The target, a bacterial four helix bundle protein: MEKTEYIFDFERLEVYQKSLEFLLSIYRITRPLPREYQFSLADQLRRAGLSILNNLAEGSGKLSKKEKAQFYKTSLNSARECVPMLTVLVREKQIVEGTHQTMREEVVHIANMLGRLIAALE

The starting binder, a 63-residue minibinder: MSLEELLAEHIKKILETFEKYAKEHKGKKAKELKKERKKLQKYFKKMFKEEGFEEAAKKIFNS

Predicted complex (target, then binder):
Amino acid sequence: MEKTEYIFDFERLEVYQKSLEFLLSIYRITRPLPREYQFSLADQLRRAGLSILNNLAEGSGKLSKKEKAQFYKTSLNSARECVPMLTVLVREKQIVEGTHQTMREEVVHIANMLGRLIAALE
Amino acid sequence: MSLEELLAEHIKKILETFEKYAKEHKGKKAKELKKERKKLQKYFKKMFKEEGFEEAAKKIFNS
Repeated sequence: MEKTEYIFDFERLEVYQKSLEFLLSIYRITRPLPREYQFSLADQLRRAGLSILNNLAEGSGKLSKKEKAQFYKTSLNSARECVPMLTVLVREKQIVEGTHQTMREEVVHIANMLGRLIAALE
Repeated sequence: MSLEELLAEHIKKILETFEKYAKEHKGKKAKELKKERKKLQKYFKKMFKEEGFEEAAKKIFNS
């Protein structure tokens, strides 16, 4: 029993850490974007990145497995929303292919961790 | 306000969500949320320092 709770807490801590790293990557790549992106794609991407962490925090505070899972699913959806926005940025030559690949891998890692947390609650 | 300062303010709000729930719960759950908040705050400060956002973090987290 305690081993299961320890493993779950460790996985939750890792997803917070990776989500923060990803959010900082979003800020790093969106800060220098041309002005026309700042109130559209850049703002949308930053909000999606923040939503990952916000929903993780809300889920952490819930006692019900069902409520926790609902918040973690919203976090997962927010992570998934970042993928097409990153694709637009690389197609528009605003980030290089190496940056796109790295950040896409970060999103996939976050999504996989969230999927495991959700499965453990269902 | 800079983007770094906006990020720091958003991170502060995320940590405050843990405080909100710690006040709503009692006993073991409240203690766990406080411990998790402390761990997350430590990691957030470390990452801000590594990214060069230390000044923004000091302005928001230390007041």

The site is a largely helical face of the target, with hydrophobic residues (Y16, L20, L23, L24, Y27, L50, L53) among charged ones (R12, E21, R28, R31, E58), and a loop carrying K62 and L63. Nothing here has been made or tested: structures and outcomes alike are computed. Each trial alters the best design so far, and only improvements carry forward.

Q: Is K20E predicted to enhance affinity, reduce it, or be neutral?

A: Reduce it, sharply. Binder K20, in helix 1, forms a salt bridge with target E58. The variant has no reliable pose, but glutamate would probably turn that attraction into repulsion.

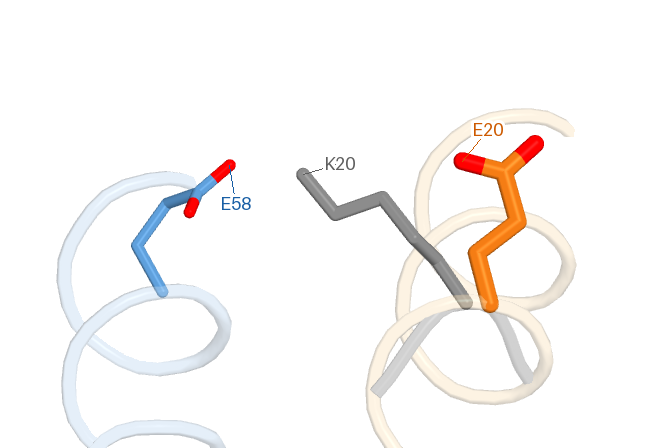
K20E near target E58, overlaid on the earlier pose, with the old side chain gray, the new one orange and target residues blue. In every panel, a dashed line is a polar contact in that particular model; the discussion ignores those that don't recur across predictions.

Q: What is the call on F18Y with F44L and F48V: keep, cut, or indifferent?

A: Cut; predicted binding worsens. Binder F18 rests against target Y16, A57 and S60, while in helix 2, F44 meets target L20 and F48 grazes target L24. The added hydroxyl or the smaller side chains may spoil this packing, but the new pose is uncertain.

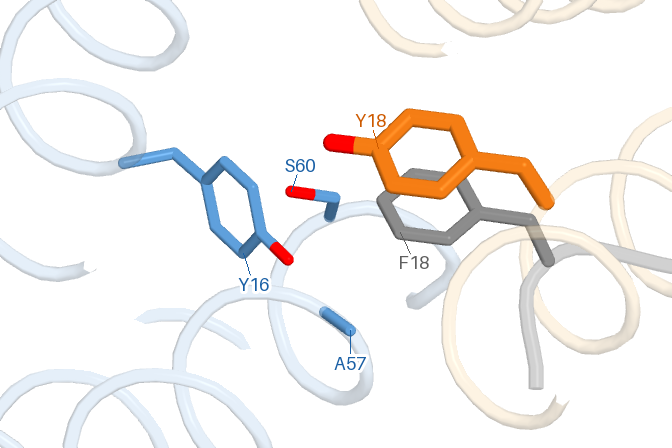
F18Y with target Y16, A57 and S60.

Q: What do L7W, T17N and F18S do to the interaction?

A: They loosen it greatly in the prediction, leaving no dependable pose. All lie in helix 1, where L7 contacts target L23, L24 and Y27, and T17 contacts target A57 and E58. Tryptophan may crowd the first patch, asparagine is more polar than threonine, and serine gives up F18's ring.

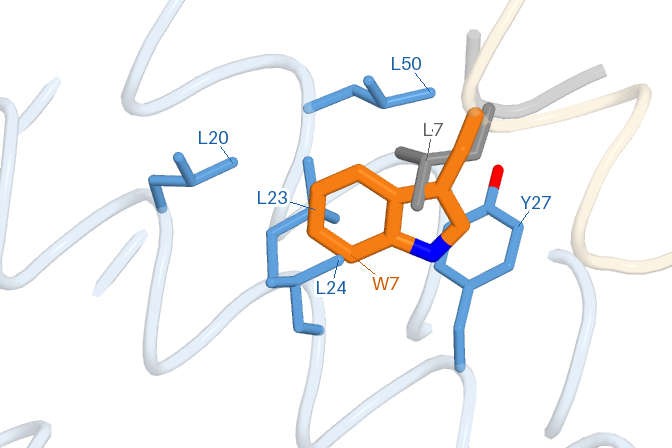
L7W overlaid on the earlier pose, with target L20, L23, L24, Y27 and L50.

Q: How would you classify L7I with Y21T?

A: Strongly affinity-reducing, as modelled, with the pose in doubt. Binder Y21, late in helix 1, hydrogen-bonds to target E58 and K62 and lies against them and G61. Threonine probably cannot reach as far, though isoleucine's different branching at binder position 7 could also matter.

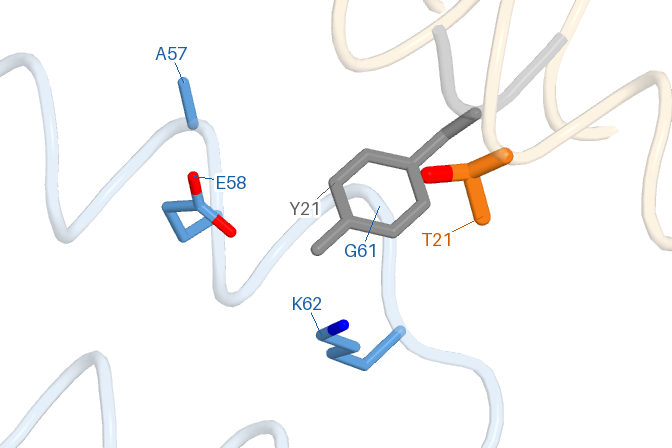
Y21T with target A57, E58, G61 and K62.

Q: Keep, cut, or indifferent on L7G, Y21T and K39Y?

A: Cut; computed binding is far worse, with no settled pose. Besides losing the Y21 ring, the binder trades L7's packing for glycine, which tends to weaken helices. Its K39, in helix 2, only brushes target L13 beforehand. The three effects cannot be separated.

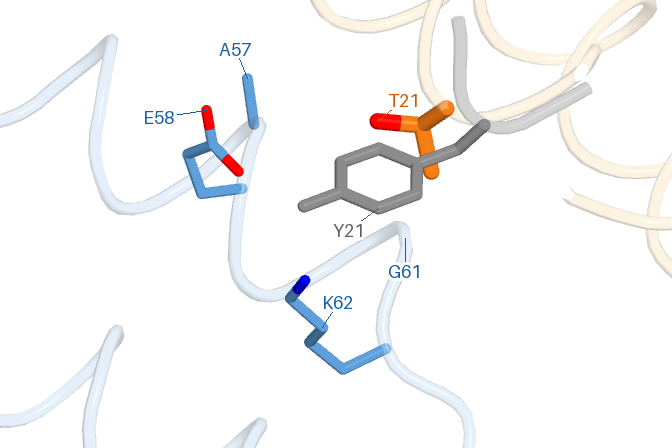
Y21T beside target A57, E58, G61 and K62.

Q: What does L33I do to the interaction?

A: It is predicted to loosen it. Binder L33, in helix 2, scarcely reaches target S60 and G61, and the variant's placement is unclear, so contacts do not explain the loss. Isoleucine may suit the helix less well.

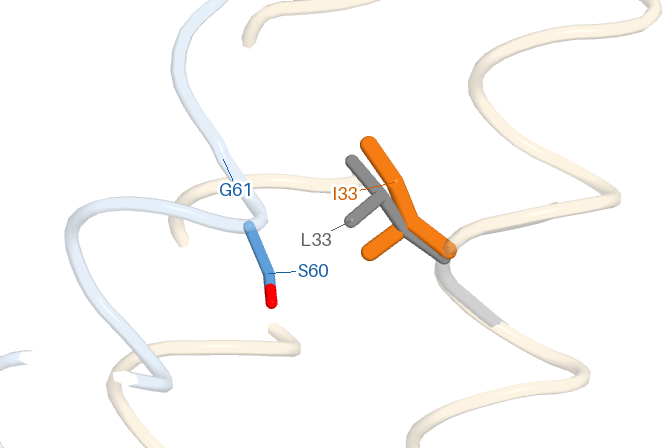
L33I overlaid on the earlier pose, with target S60 and G61.

Q: Are H25L, K29F and M47Y together affinity-enhancing, affinity-reducing, or neutral?

A: Affinity-reducing, by a wide predicted margin. Binder H25, in a loop, and K29, in helix 2, hydrogen-bond to the target backbone at G61 and S60 respectively, and both touch target L63. Neither replacement side chain can make such a bond. Tyrosine also adds bulk where binder M47 meets target L20, E21 and L24. With no trustworthy pose, the cause stays open.

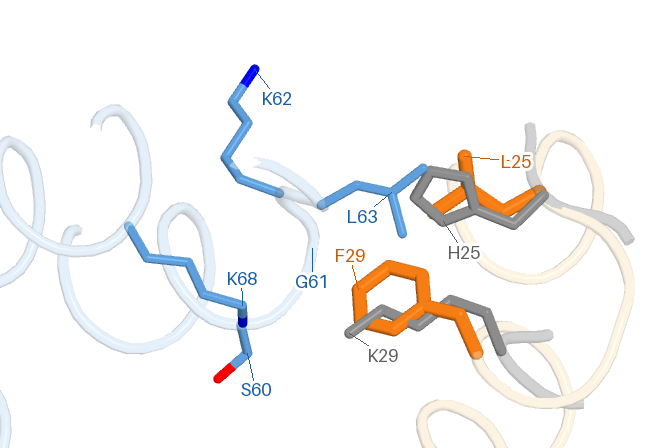
K29F and H25L overlaid on the earlier pose, with target S60, G61, K62, L63 and K68.

Q: What is the call on E4R with Y21K?

A: Cut; predicted binding falls steeply, and the pose is unresolved. Binder E4, early in helix 1, pairs with target R31, which would likely repel arginine. Lysine at binder position 21 offers no ring to lay against target G61 and K62.

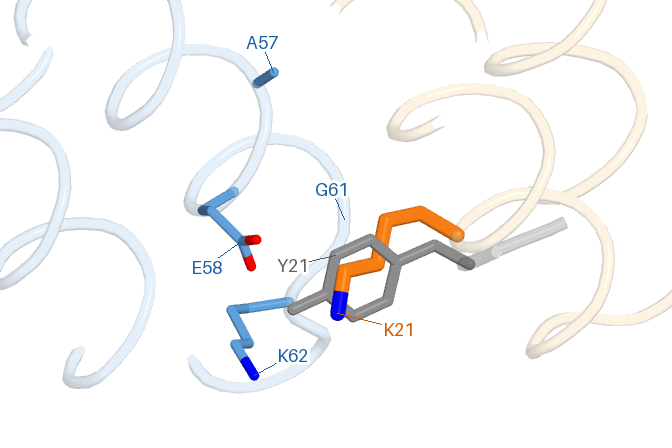
Y21K with target A57, E58, G61 and K62.

Q: How do E4Y and F18N affect the interaction?

A: They loosen it badly in the model, and no convincing pose remains. Tyrosine cannot keep the salt bridge to target R31, and small, polar asparagine is probably a poor stand-in for a ring beside target Y16 and A57.

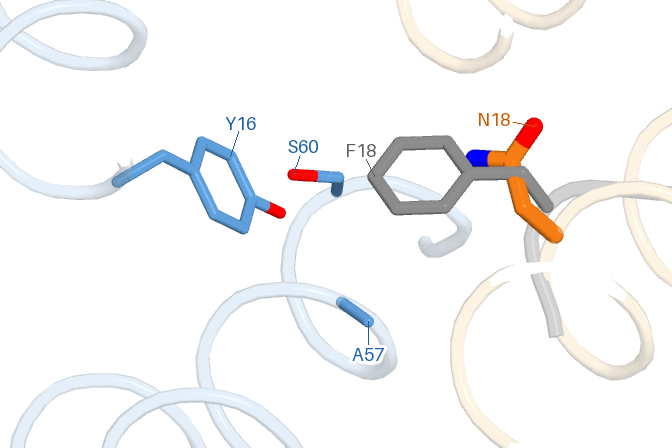
F18N overlaid on the earlier pose, with target Y16, A57 and S60.

Q: Does M47K enhance affinity, reduce it, or leave it alone?

A: It greatly enhances predicted affinity and carries forward. In helix 2, methionine touches target L20, E21 and L24; lysine keeps only L20, and binder L7 also loses target L24. These contacts do not explain the gain, although a positive charge near target E21 may help.

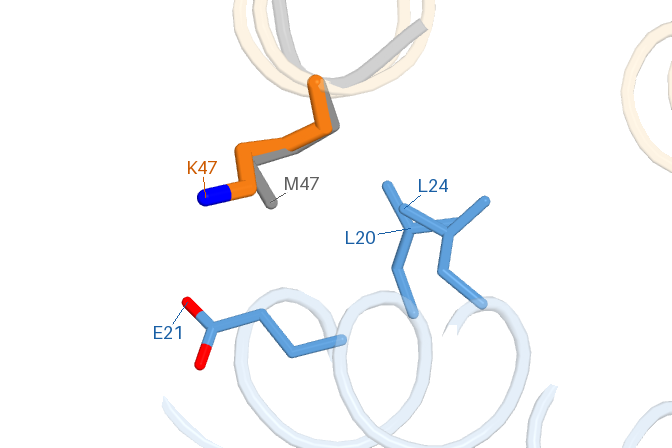
M47K with target L20, E21 and L24.

Q: Keep, cut, or indifferent on K29F with Y43L?

A: Keep; modelled binding improves, and both join M47K. Binder F29 gives up lysine's backbone hydrogen bond but spreads over target G61, K62 and L63, and removes a positive charge near target K68. Binder L43, also in helix 2, retains target Q17 but loses tyrosine's contact with target L20 and hydrogen bond to target E21. Binder K47 now reaches target Q17 and E21, and L33 gains target G61, while L3 loses target R46. Neither substitution is isolated, but K29F's earlier setback evidently depended on context.

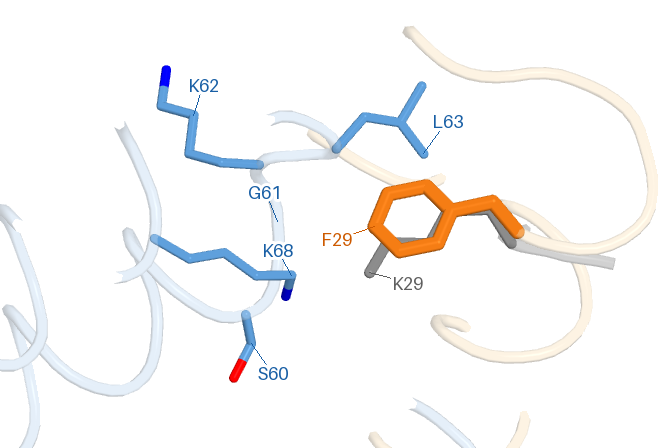
K29F with target S60, G61, K62, L63 and K68.

Q: What does L6E do to the interaction?

A: Nothing notable; it is predicted to hold. Binder L6, in helix 1, has no steady partner. Glutamate adds a hydrogen bond to target Y27, perhaps too exposed to water to pay off.

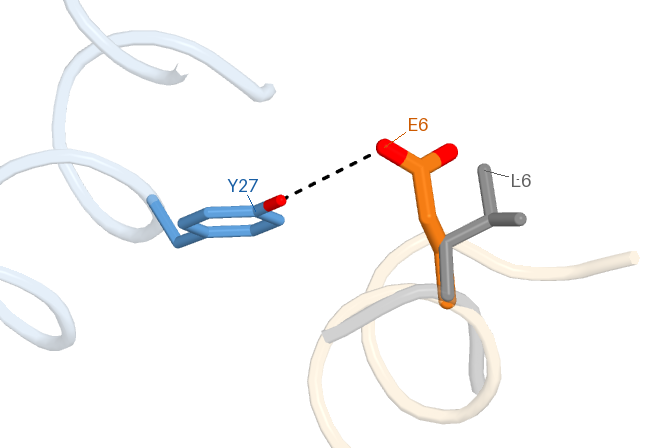
L6E with target Y27.

Q: How would you classify L3N with F29Y and F48Y?

A: Heavily affinity-reducing in the prediction, with an uncertain pose. Binder L3, at the start of helix 1, sits against target Y27 and R31, where asparagine would offer less nonpolar surface. The tyrosines add hydroxyls by the target loop and by target L20, which binder F48 just brushes. Any of these could contribute.

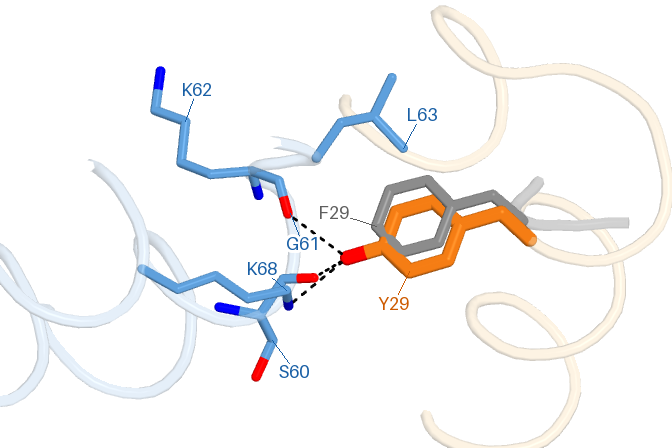
F29Y with target S60, G61, K62, L63 and K68.

Q: What is the call on L7Q with K20D?

A: Cut; expected binding is much worse, and the variant cannot be placed reliably. Glutamine brings a polar group to L7's patch on target L23 and Y27. Binder K20 only grazes target E58 in this model, but aspartate could be repelled there, as glutamate seems to be.

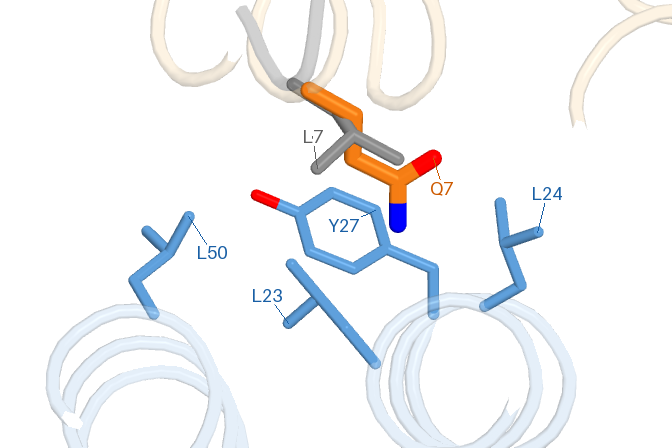
L7Q overlaid on the earlier pose, with target L23, L24, Y27 and L50.

Q: What do F18L, Y21W and F44W do to the interaction?

A: They loosen it severely, as computed, leaving the pose unclear. All stay hydrophobic, so shape may matter: leucine covers less of target Y16, and tryptophan lacks the hydroxyl that Y21 offers target E58 and K62. The second tryptophan may crowd target L20.

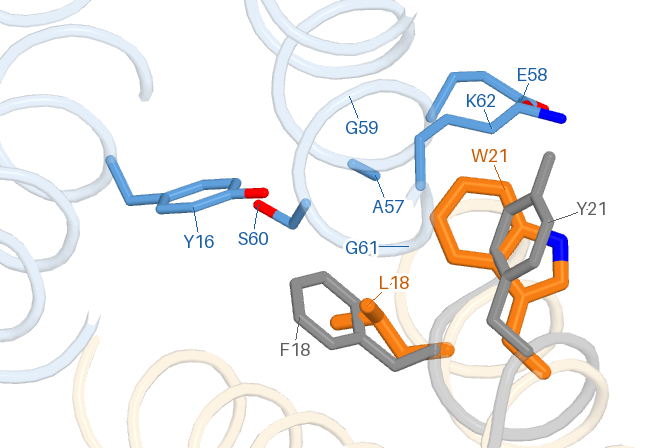
Y21W and F18L overlaid on the earlier pose, with target Y16 and A57 through K62.

Q: Are I11L, I14V and E36M together affinity-enhancing, affinity-reducing, or neutral?

A: Affinity-enhancing in the model, so all three carry forward. In helix 1, binder positions 11 and 14 keep their respective contacts with target L20 and L53. In helix 2, E36 has a salt bridge with target R12 but sits near acidic target D9; methionine instead nestles against target R12, L13 and Y16, while binder L40 loses target L13. Trading charge for packing plausibly helps, though E36M is not tested alone.

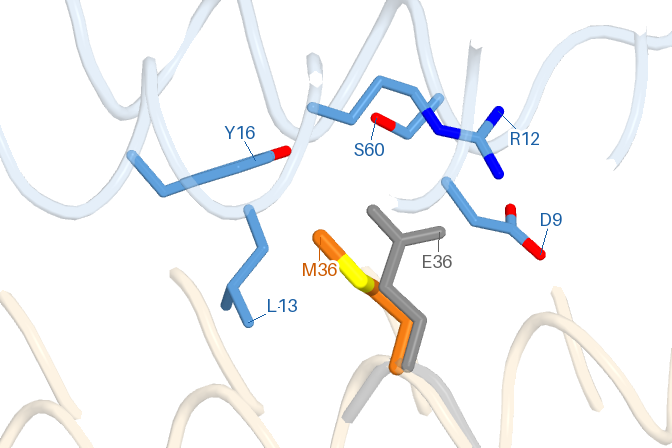
E36M with target D9, R12, L13, Y16 and S60.

Q: Keep, cut, or indifferent on L6E, H10G and K23E?

A: Indifferent; predicted binding is flat, so none is adopted. In helix 1, E6 hydrogen-bonds to target Y27 but nears acidic target D43, glycine gives up most of H10's contact with target L50, and position 23 has no steady partner either way. Binder V14 gains target N54, while K47 loses target Q17 and F53 loses target L24. These shifts may be minor or may cancel.

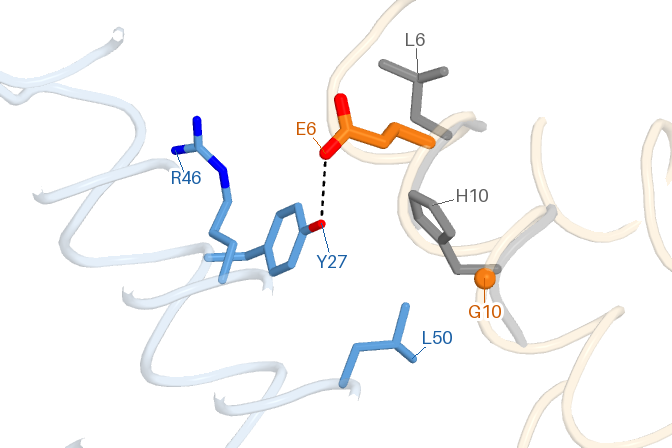
H10G and L6E with target Y27, R46 and L50.

Q: What do L6E and F48L do to the interaction?

A: Nothing notable; the modelled interaction holds. Binder E6 only skims target Y27. Binder L48 sits more firmly on target L24 than phenylalanine does, and L7 regains that contact, but K39 loses target L13. Neither substitution is kept.

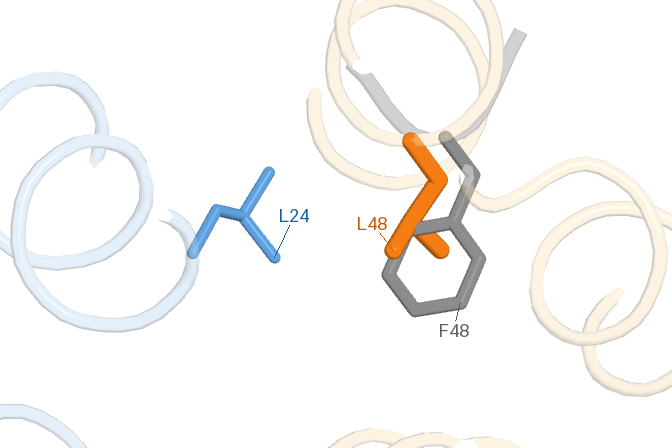
F48L with target L24.

The best design overall carries I11L, I14V, K29F, E36M, Y43L and M47K. It is predicted to bind far better than the start, with a confidently modelled interface.

Its sequence: MSLEELLAEHLKKVLETFEKYAKEHKGKFAKELKKMRKKLQKLFKKKFKEEGFEEAAKKIFNS

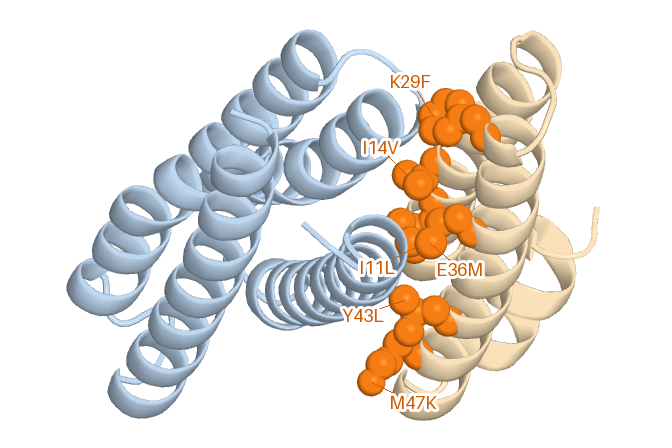
The whole final complex, with the target pale blue, the binder pale orange and side chains that differ from the start as orange spheres.

Along binder helix 1, the predictions favor leucines at 3 and 7 by target Y27, phenylalanine at 18 against target Y16 and A57, and tyrosine at 21 hydrogen-bonding to target E58 and K62. Every variant that replaces one of these fares worse, though always with other substitutions present. The favored charges complement the target: binder E4 with target R31, K20 with target E58, and K47 with target E21, a salt bridge in the final model. M47K is the only gain traced to a single substitution.

In helix 2, the predictions favor phenylalanine at 29 on the target loop, methionine at 36 over target R12, L13 and Y16, and leucine at 43 by target Q17, each as part of a group. Binder positions 6, 10, 23 and 48 appear tolerant of some change. They argue against an acid at binder position 20 and isoleucine at 33 and, less certainly, against changing the size or polarity of the side chains at 7, 18 and 21.